A single cysteine sits among larger, mostly greasy side chains on one helix of this target, small and easily crowded. What should a binder place against it, and against the charged and polar residues nearby? The target is a DNA-binding transcriptional regulator of the ArsR family, from Verrucomicrobiae, and the chain shown may be one domain of it. The binder is a designed miniprotein of 87 residues.

Target sequence: MMVELSAFGKALSHPARIAILHFMADKGEVPCLDIVAAVPLSQPACSRHVAELTKVGLLVARPDGNHVFYRLERASLARFCEAMSATLHPKTPLPLASLPTS
Starting binder sequence: NPSREEAEAQAVFAGIFGNGEEFEDTFRDMLRSSPRTRRRFERFVRRVKRETGEPLSEAQIIYRFFREFPDDFIRFLARWARRRAAQ

Backbone model:
Amino acid sequence: MMVELSAFGKALSHPARIAILHFMADKGEVPCLDIVAAVPLSQPACSRHVAELTKVGLLVARPDGNHVFYRLERASLARFCEAMSATLHPKTPLPLASLPTS
Amino acid sequence: NPSREEAEAQAVFAGIFGNGEEFEDTFRDMLRSSPRTRRRFERFVRRVKRETGEPLSEAQIIYRFFREFPDDFIRFLARWARRRAAQ
């Protein structure tokens, strides 16, 4: 496990960081200024949240000259989801067949 | 050891989703509002039924789905955040 479960959980529990990640969904690589423009945060606050997401491995930074580009690290999210699934006790209130077709 | 890992997972879950009762409702709402996500999930559930004989909780199924479709997990988190802001 490259990132500890608690570090991911802390990162994902802040609405501002969720807004940044949501902007990144279905996208490839974007410059930092696009993230700043897309979220309702000051530039310093956005930069601090982007740095936190990068530190825990949810974003990957690629410096390119005077700019930094970011992409969503989808494998890290997948590992987090696997870890959460594996460590939760089963709650078996519903059979598989009852999910979303009802 | 297992109880410690379980407590950590539950604390992480609670930090994101609180008591968890709205977790499954939020997922169902996402499926109702996104036919593309619903079709992905339905195919996924059919595949899981073929590949495993063990019963899985709804939460386990949902997290396995998000493992395969991380962008859907992000969309779920955004929906979760919006629901909490409306309360």

The cysteine is C81. Around it lie the target's L77, A78, F80, M84 and L88, with R74 and E82 close by. The binder meets this surface mainly with its helices 1, 4 and 5. Every structure here is a computed model, and each verdict on binding comes from those models and their interface scores, not from an experiment. Whether any of these designs really binds is unknown.

Each step below alters the best design so far, the incumbent.

## Step 1: E5M with E6V

What happens when two acids near the start of helix 1 become greasy? E6 hydrogen-bonds to the target's H89 and rests against it, while E5 only grazes T87. The model expects no real change in affinity, so the incumbent stays. M5 finds no lasting partner and V6 merely brushes T87. The H89 contact is lost, apparently at little cost.

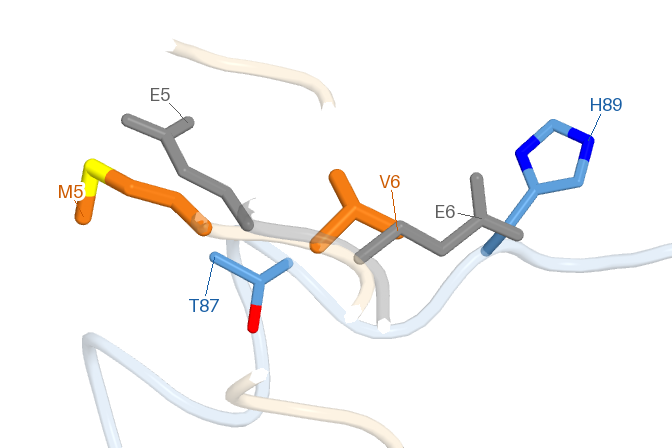
E5M and E6V are shown near the target's T87 and H89, with old side chains gray, new ones orange and the target's residues blue. Only one of the repeated predictions is pictured each time, with dashes for its possible hydrogen bonds; the description keeps to bonds found in a majority of the models.

## Step 2: R28L with P70N

Can a proline on helix 5 give way to asparagine? P70 lies against the target's R74 and L77. The second replacement falls on helix 2, where R28 has no steady contact. Together they make a poorer predicted binder, and the incumbent stays. N70 now touches R74 and A78 only lightly, and L28 skims S98 and L99. Polar asparagine may suit greasy L77 less well, but the pair leaves the blame unassigned.

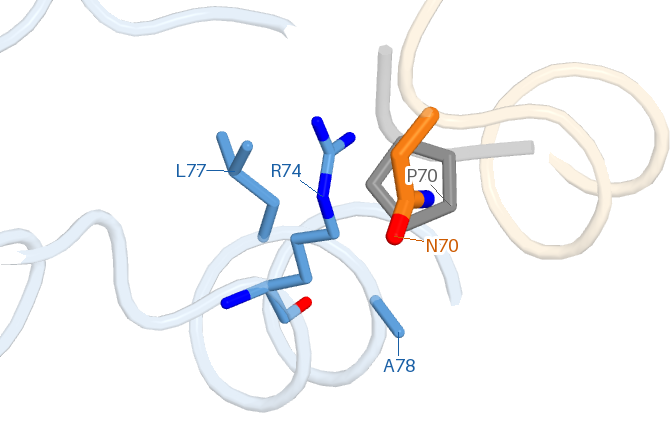
P70N is shown beside the target's R74, L77 and A78.

## Step 3: P70E

What if the same proline becomes glutamate, alone this time? P70 still covers R74 and L77, and R74 carries a positive charge that could welcome an acid. Yet this design is much less likely to bind, by the model, and it is set aside. E70 reaches R74, L77 and A78, so its own contacts don't explain the drop. One inference is that a charged group sits poorly against L77 and A78, whatever R74 offers.

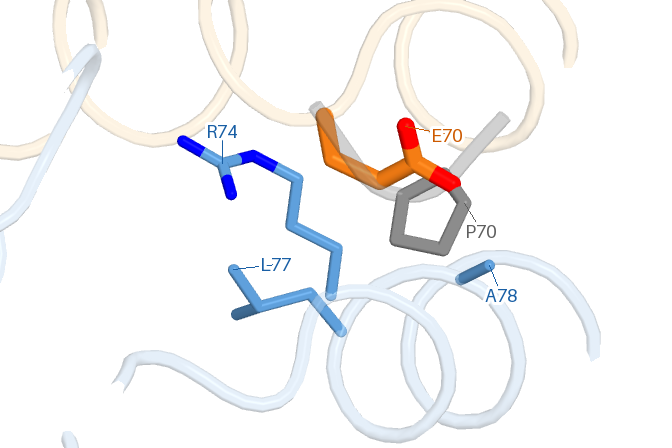
P70E is shown beside the target's R74, L77 and A78.

## Step 4: G15E with Y63F

Does a tyrosine in the middle of the interface need its hydroxyl? Y63, on helix 4, packs against the target's C81, M84, S85 and L88. Alongside Y63F, G15 near the end of helix 1 becomes glutamate; the glycine just grazes S13. The pair is expected to enhance affinity, and both replacements carry forward in a new incumbent. F63 keeps all four neighbors, while E15 packs on K10 and its backbone hydrogen-bonds to S13. Losing a polar group among mostly greasy neighbors may help, but this step can't separate the two.

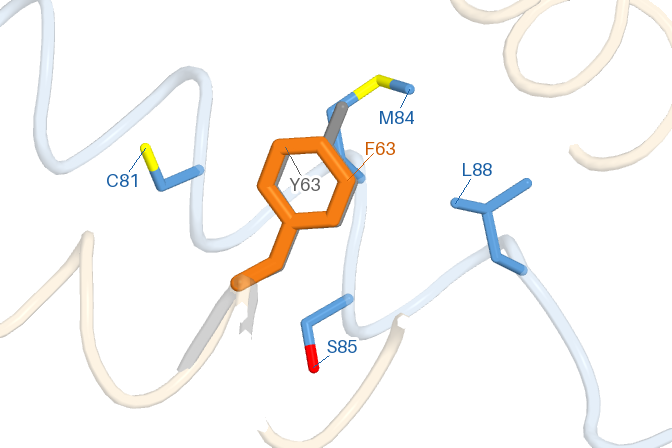
Y63F is shown among the target's C81, M84, S85 and L88.

## Step 5: R64K

Is one positive charge as good as another here? R64, on helix 4, only skims the target's S85. Predicted affinity holds level, and the incumbent remains. K64 skims S85 in the same way, which fits a replacement that keeps the charge.

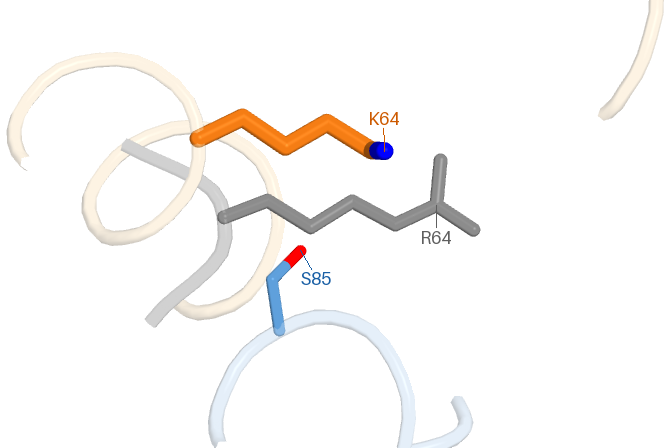
R64K is shown next to the target's S85.

## Step 6: E5S with S33R

What do two replacements at the margins do? E5 grazes T87, and S33 on helix 2 has no steady contact with the target. The model sees no meaningful difference, and neither replacement is kept. S5 still grazes T87 and R33 reaches nothing lasting, so there is little here to shift the balance.

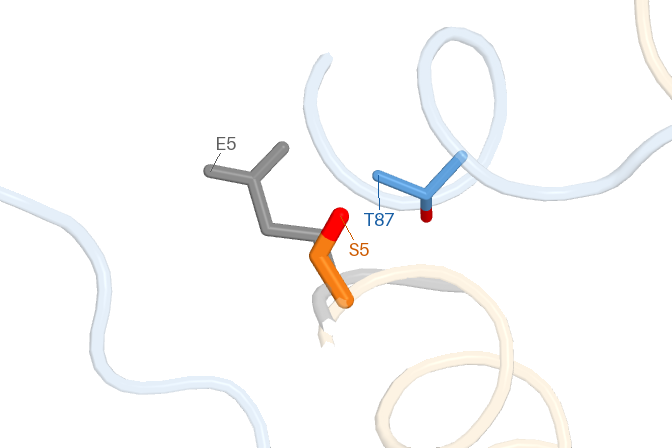
E5S is shown near the target's T87.

## Step 7: L31N

How much does a leucine on helix 2 matter? L31 packs against the target's P100. Its replacement by asparagine is expected neither to help nor to hurt, so L31 stays. N31 has no steady contact, and the binder's F41 also lets go of P100. Contact with that proline seems dispensable in the model.

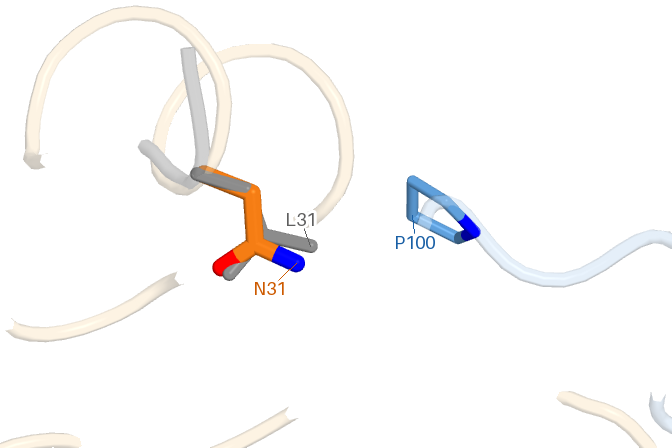
L31N is shown near the target's P100.

## Step 8: F13Y

Would a hydroxyl be tolerated on helix 1? F13 packs on the target's M84. With tyrosine there, the design is about as likely to bind, by the model, and the incumbent holds. Y13 keeps M84 and adds L88, while E6 loses its packing on H89. Both side chains are aromatic, which may be why they rank alike.

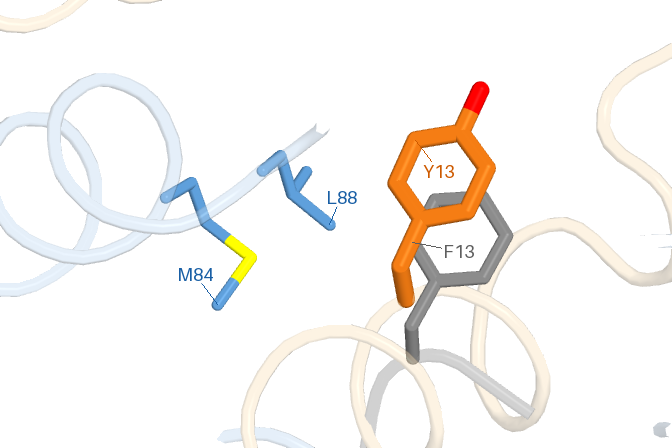
F13Y is shown beside the target's M84 and L88.

## Step 9: E5Q with R75Y

Can an aromatic ring stand in for a salt bridge? On helix 5, R75 pairs with the target's D26, opposite charges together. E5, grazing T87, becomes glutamine in the same step. Predicted affinity is essentially unchanged, and the incumbent stays. Y75 packs on H22 and A25 and hydrogen-bonds to D26, and Q5 still grazes T87. Tyrosine is both aromatic and polar, so it plausibly makes up for the lost charge.

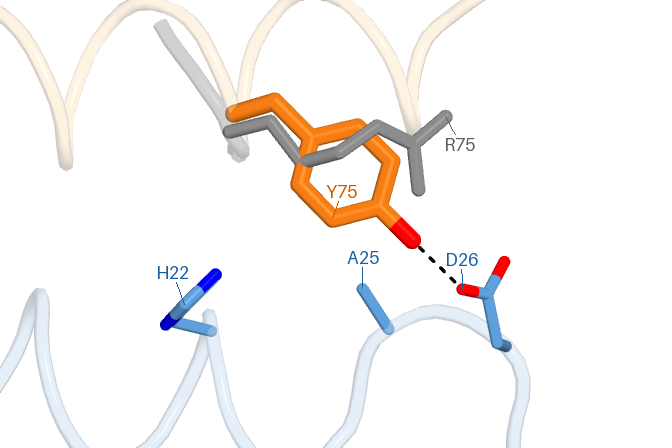
R75Y is shown near the target's H22, A25 and D26.

## Step 10: E15G

What if one half of step 4 is undone? E15 packs on the target's K10, and its backbone hydrogen-bonds to S13. Returning to glycine makes no clear difference to predicted binding, so E15 remains. G15 gives up K10 but keeps the backbone bond, which needs no side chain. This variant is the starting design plus F63 alone, and it ranks level with the incumbent. That suggests F63 accounts for much of the earlier gain.

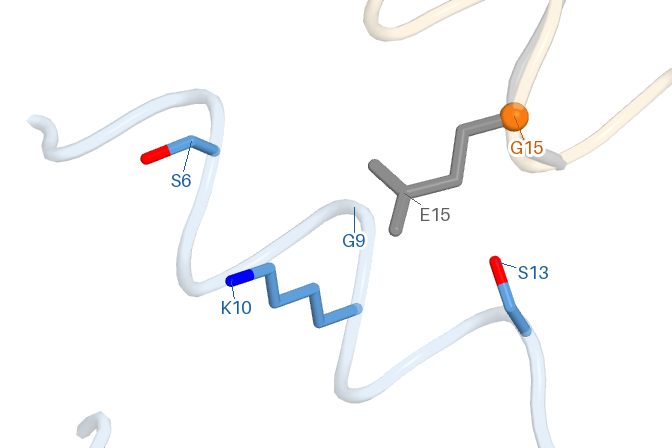
E15G is shown near the target's S6, G9, K10 and S13.

## Step 11: F66G

Now back to the cysteine: must a large ring cover it? F66, on helix 4, packs on C81, and here the whole side chain is removed. The result is a better predicted binder, and G66 joins E15 and F63 in the incumbent. G66 barely meets C81. Elsewhere, A9 and F13 gain L88 and V12 gains M84, while F73 loses L12 and E15 loses K10. Glycine's small size may ease the fit, though the contacts don't prove it.

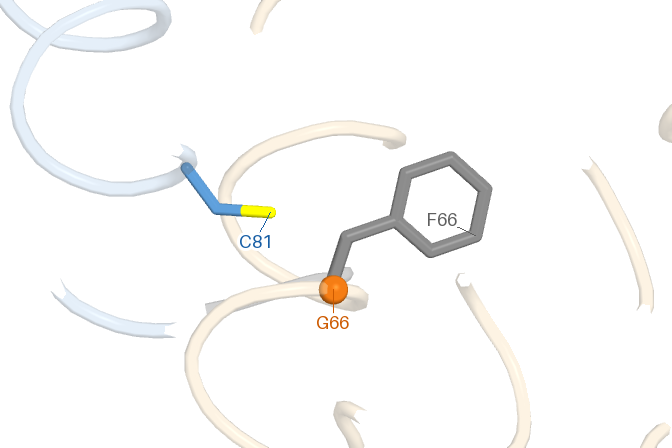
F66G is shown beside the target's C81.

## Step 12: R64K with R75E

What if the partner of D26 becomes an acid itself? R75 forms a salt bridge with D26, and R64 skims S85. The two replacements together leave predicted affinity about where it was, and neither is adopted. E75 hydrogen-bonds to H22 instead, and K64 skims S85 as before. The new bond may offset the lost charge pair.

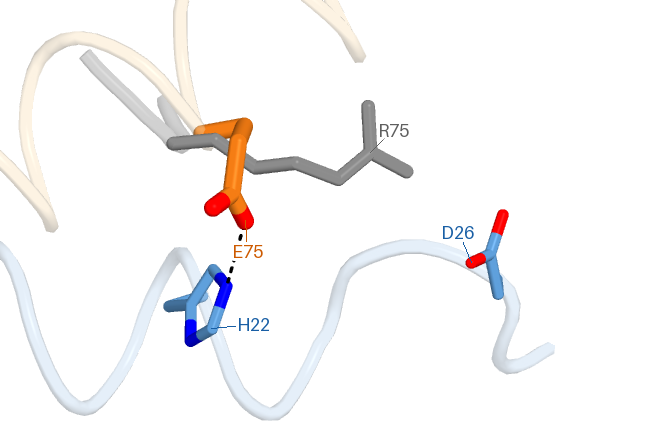
R75E is shown near the target's H22 and D26.

## Step 13: E5A with R67P

Can helix 4 take a proline? R67 lies against the target's A78 and E82, while E5 grazes T87. This pair is expected to reduce affinity greatly, and the incumbent stays. P67 still touches A78 and now C81, but Q60, earlier on the same helix, loses its hydrogen bonds to S85. Proline fits poorly inside a helix, which may be the cause, though A5 changed too and now only brushes M2.

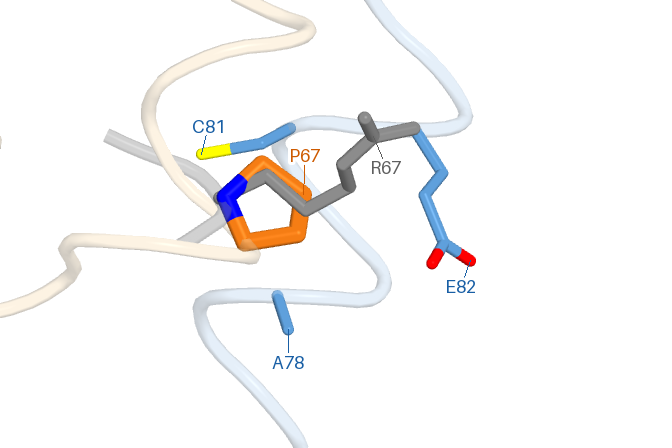
R67P is shown beside the target's A78, C81 and E82.

## Step 14: R28A with L56Y

Does R28 earn its place now? In this incumbent it packs on the target's P100, while L56, in the loop before helix 4, just brushes L94. With both replaced, the model calls it a tie, and the incumbent is unchanged. Neither A28 nor Y56 has a steady contact. Both spots look peripheral.

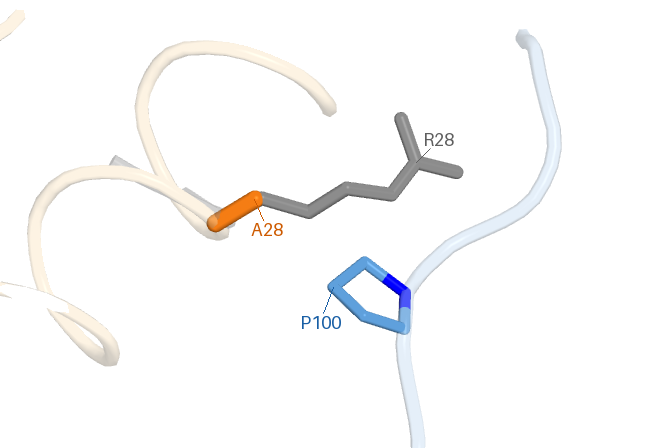
R28A is shown near the target's P100.

## Step 15: R64K

Does the lysine of step 5 fare differently now that G66 is in place? R64 again skims S85. Again there is no expected shift in affinity, and arginine stays. K64 skims S85 too; nearby, Q60 gains P90 and F13 loses L88. With the charge preserved, a small effect is unsurprising.

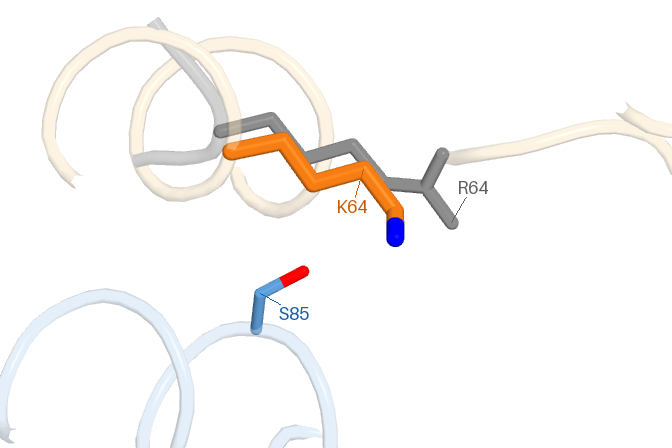
R64K is shown next to the target's S85, this time with G66 in the binder.

## Step 16: F41R with P55L

What do a ring on helix 3 and a loop proline contribute? F41 barely meets the target's L99, while P55 packs on P93. Replacing both is expected to hurt, so both originals stay. R41 finds no steady partner, and L55 swaps P93 for a backbone-to-backbone hydrogen bond with K91. F13 also loses M84 and L88. The contacts can't say which replacement does the harm.

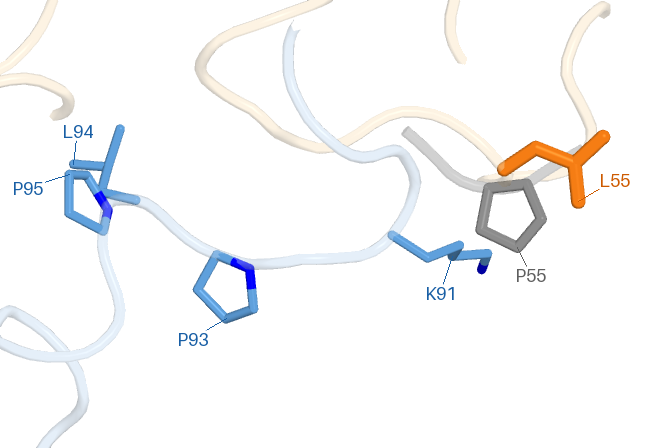
P55L is shown near the target's K91, P93, L94 and P95.

## Step 17: F73V

Is any greasy side chain good enough on helix 5? F73 packs on the target's L77 and C81. Valine there is less likely to bind, by the model, and F73 is retained. V73 touches the same two residues, but it is smaller and has no ring, so it probably fills the site less well.

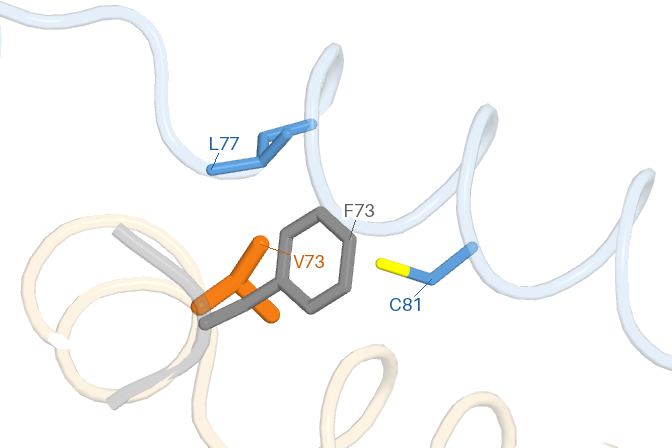
F73V is shown against the target's L77 and C81.

## Step 18: R67A

If proline at 67 goes with a large drop, is arginine itself essential? R67 packs on A78 and E82. With alanine, predicted affinity barely moves, and the incumbent stays. A67 touches A78, C81 and E82. The arginine's charge therefore seems optional, which points suspicion in step 13 toward proline itself.

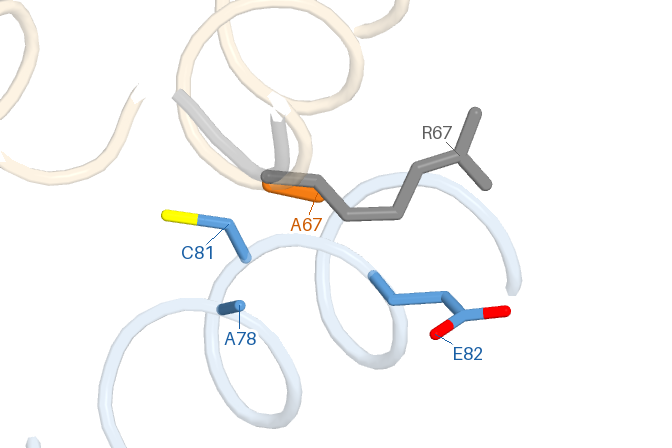
R67A is shown beside the target's A78, C81 and E82.

## Step 19: R75E

What does the acid at 75 do on its own? R75 holds its salt bridge to D26. The replacement ranks level with the incumbent, which is kept. E75 again hydrogen-bonds to H22, while D71 loses A25 and the binder's L77 loses L12. As in step 12, the new polar contact may compensate.

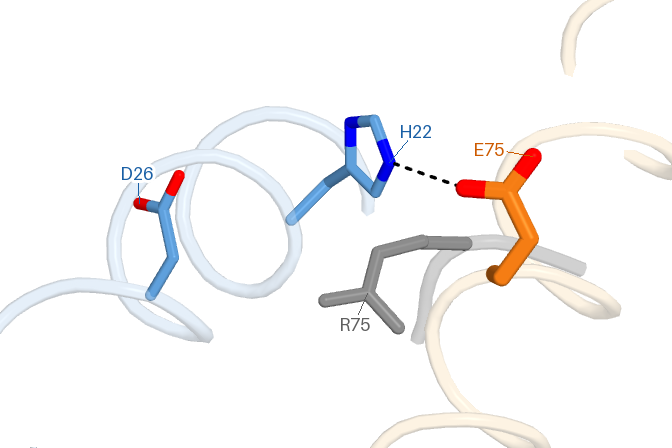
R75E is shown near the target's H22 and D26.

## What this target wants

The overall best is the incumbent from step 11: the starting design with G15E, Y63F and F66G. It is a far better predicted binder than the start.

Final binder sequence: NPSREEAEAQAVFAEIFGNGEEFEDTFRDMLRSSPRTRRRFERFVRRVKRETGEPLSEAQIIFRFGREFPDDFIRFLARWARRRAAQ

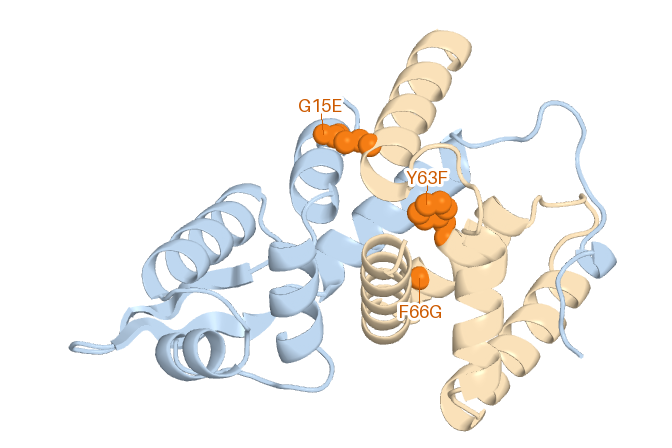
The whole final complex is shown with the target pale blue, the binder pale orange and the side chains that differ from the start as orange spheres.

So what do the predictions favor? On helix 5, keep P70 against the target's R74 and L77: glutamate there ranks far worse, and asparagine also loses, though alongside R28L. Keep a large aromatic at 73, over L77 and C81, since valine falls short. On helix 4, phenylalanine suits position 63 among C81, M84, S85 and L88, and glycine beats phenylalanine at 66, beside C81. More bulk on the cysteine is not always better.

What should be avoided? Proline at 67 is the chief suspect in a large loss, while alanine is tolerated. Replacing F41 and P55 together also hurts, with the cause unresolved.

Other places are forgiving. Position 75 accepts arginine, glutamate or, alongside E5Q, tyrosine, so the salt bridge to D26 looks replaceable. Position 13 takes either phenylalanine or tyrosine, and R64, L31 and E15 can each change with little predicted effect.

Some positions were never tested. V12, I16, I61, I74 and the binder's L77 place greasy side chains on mostly greasy target residues, and Q60 hydrogen-bonds to S85 and H89. Their contacts alone argue for keeping them.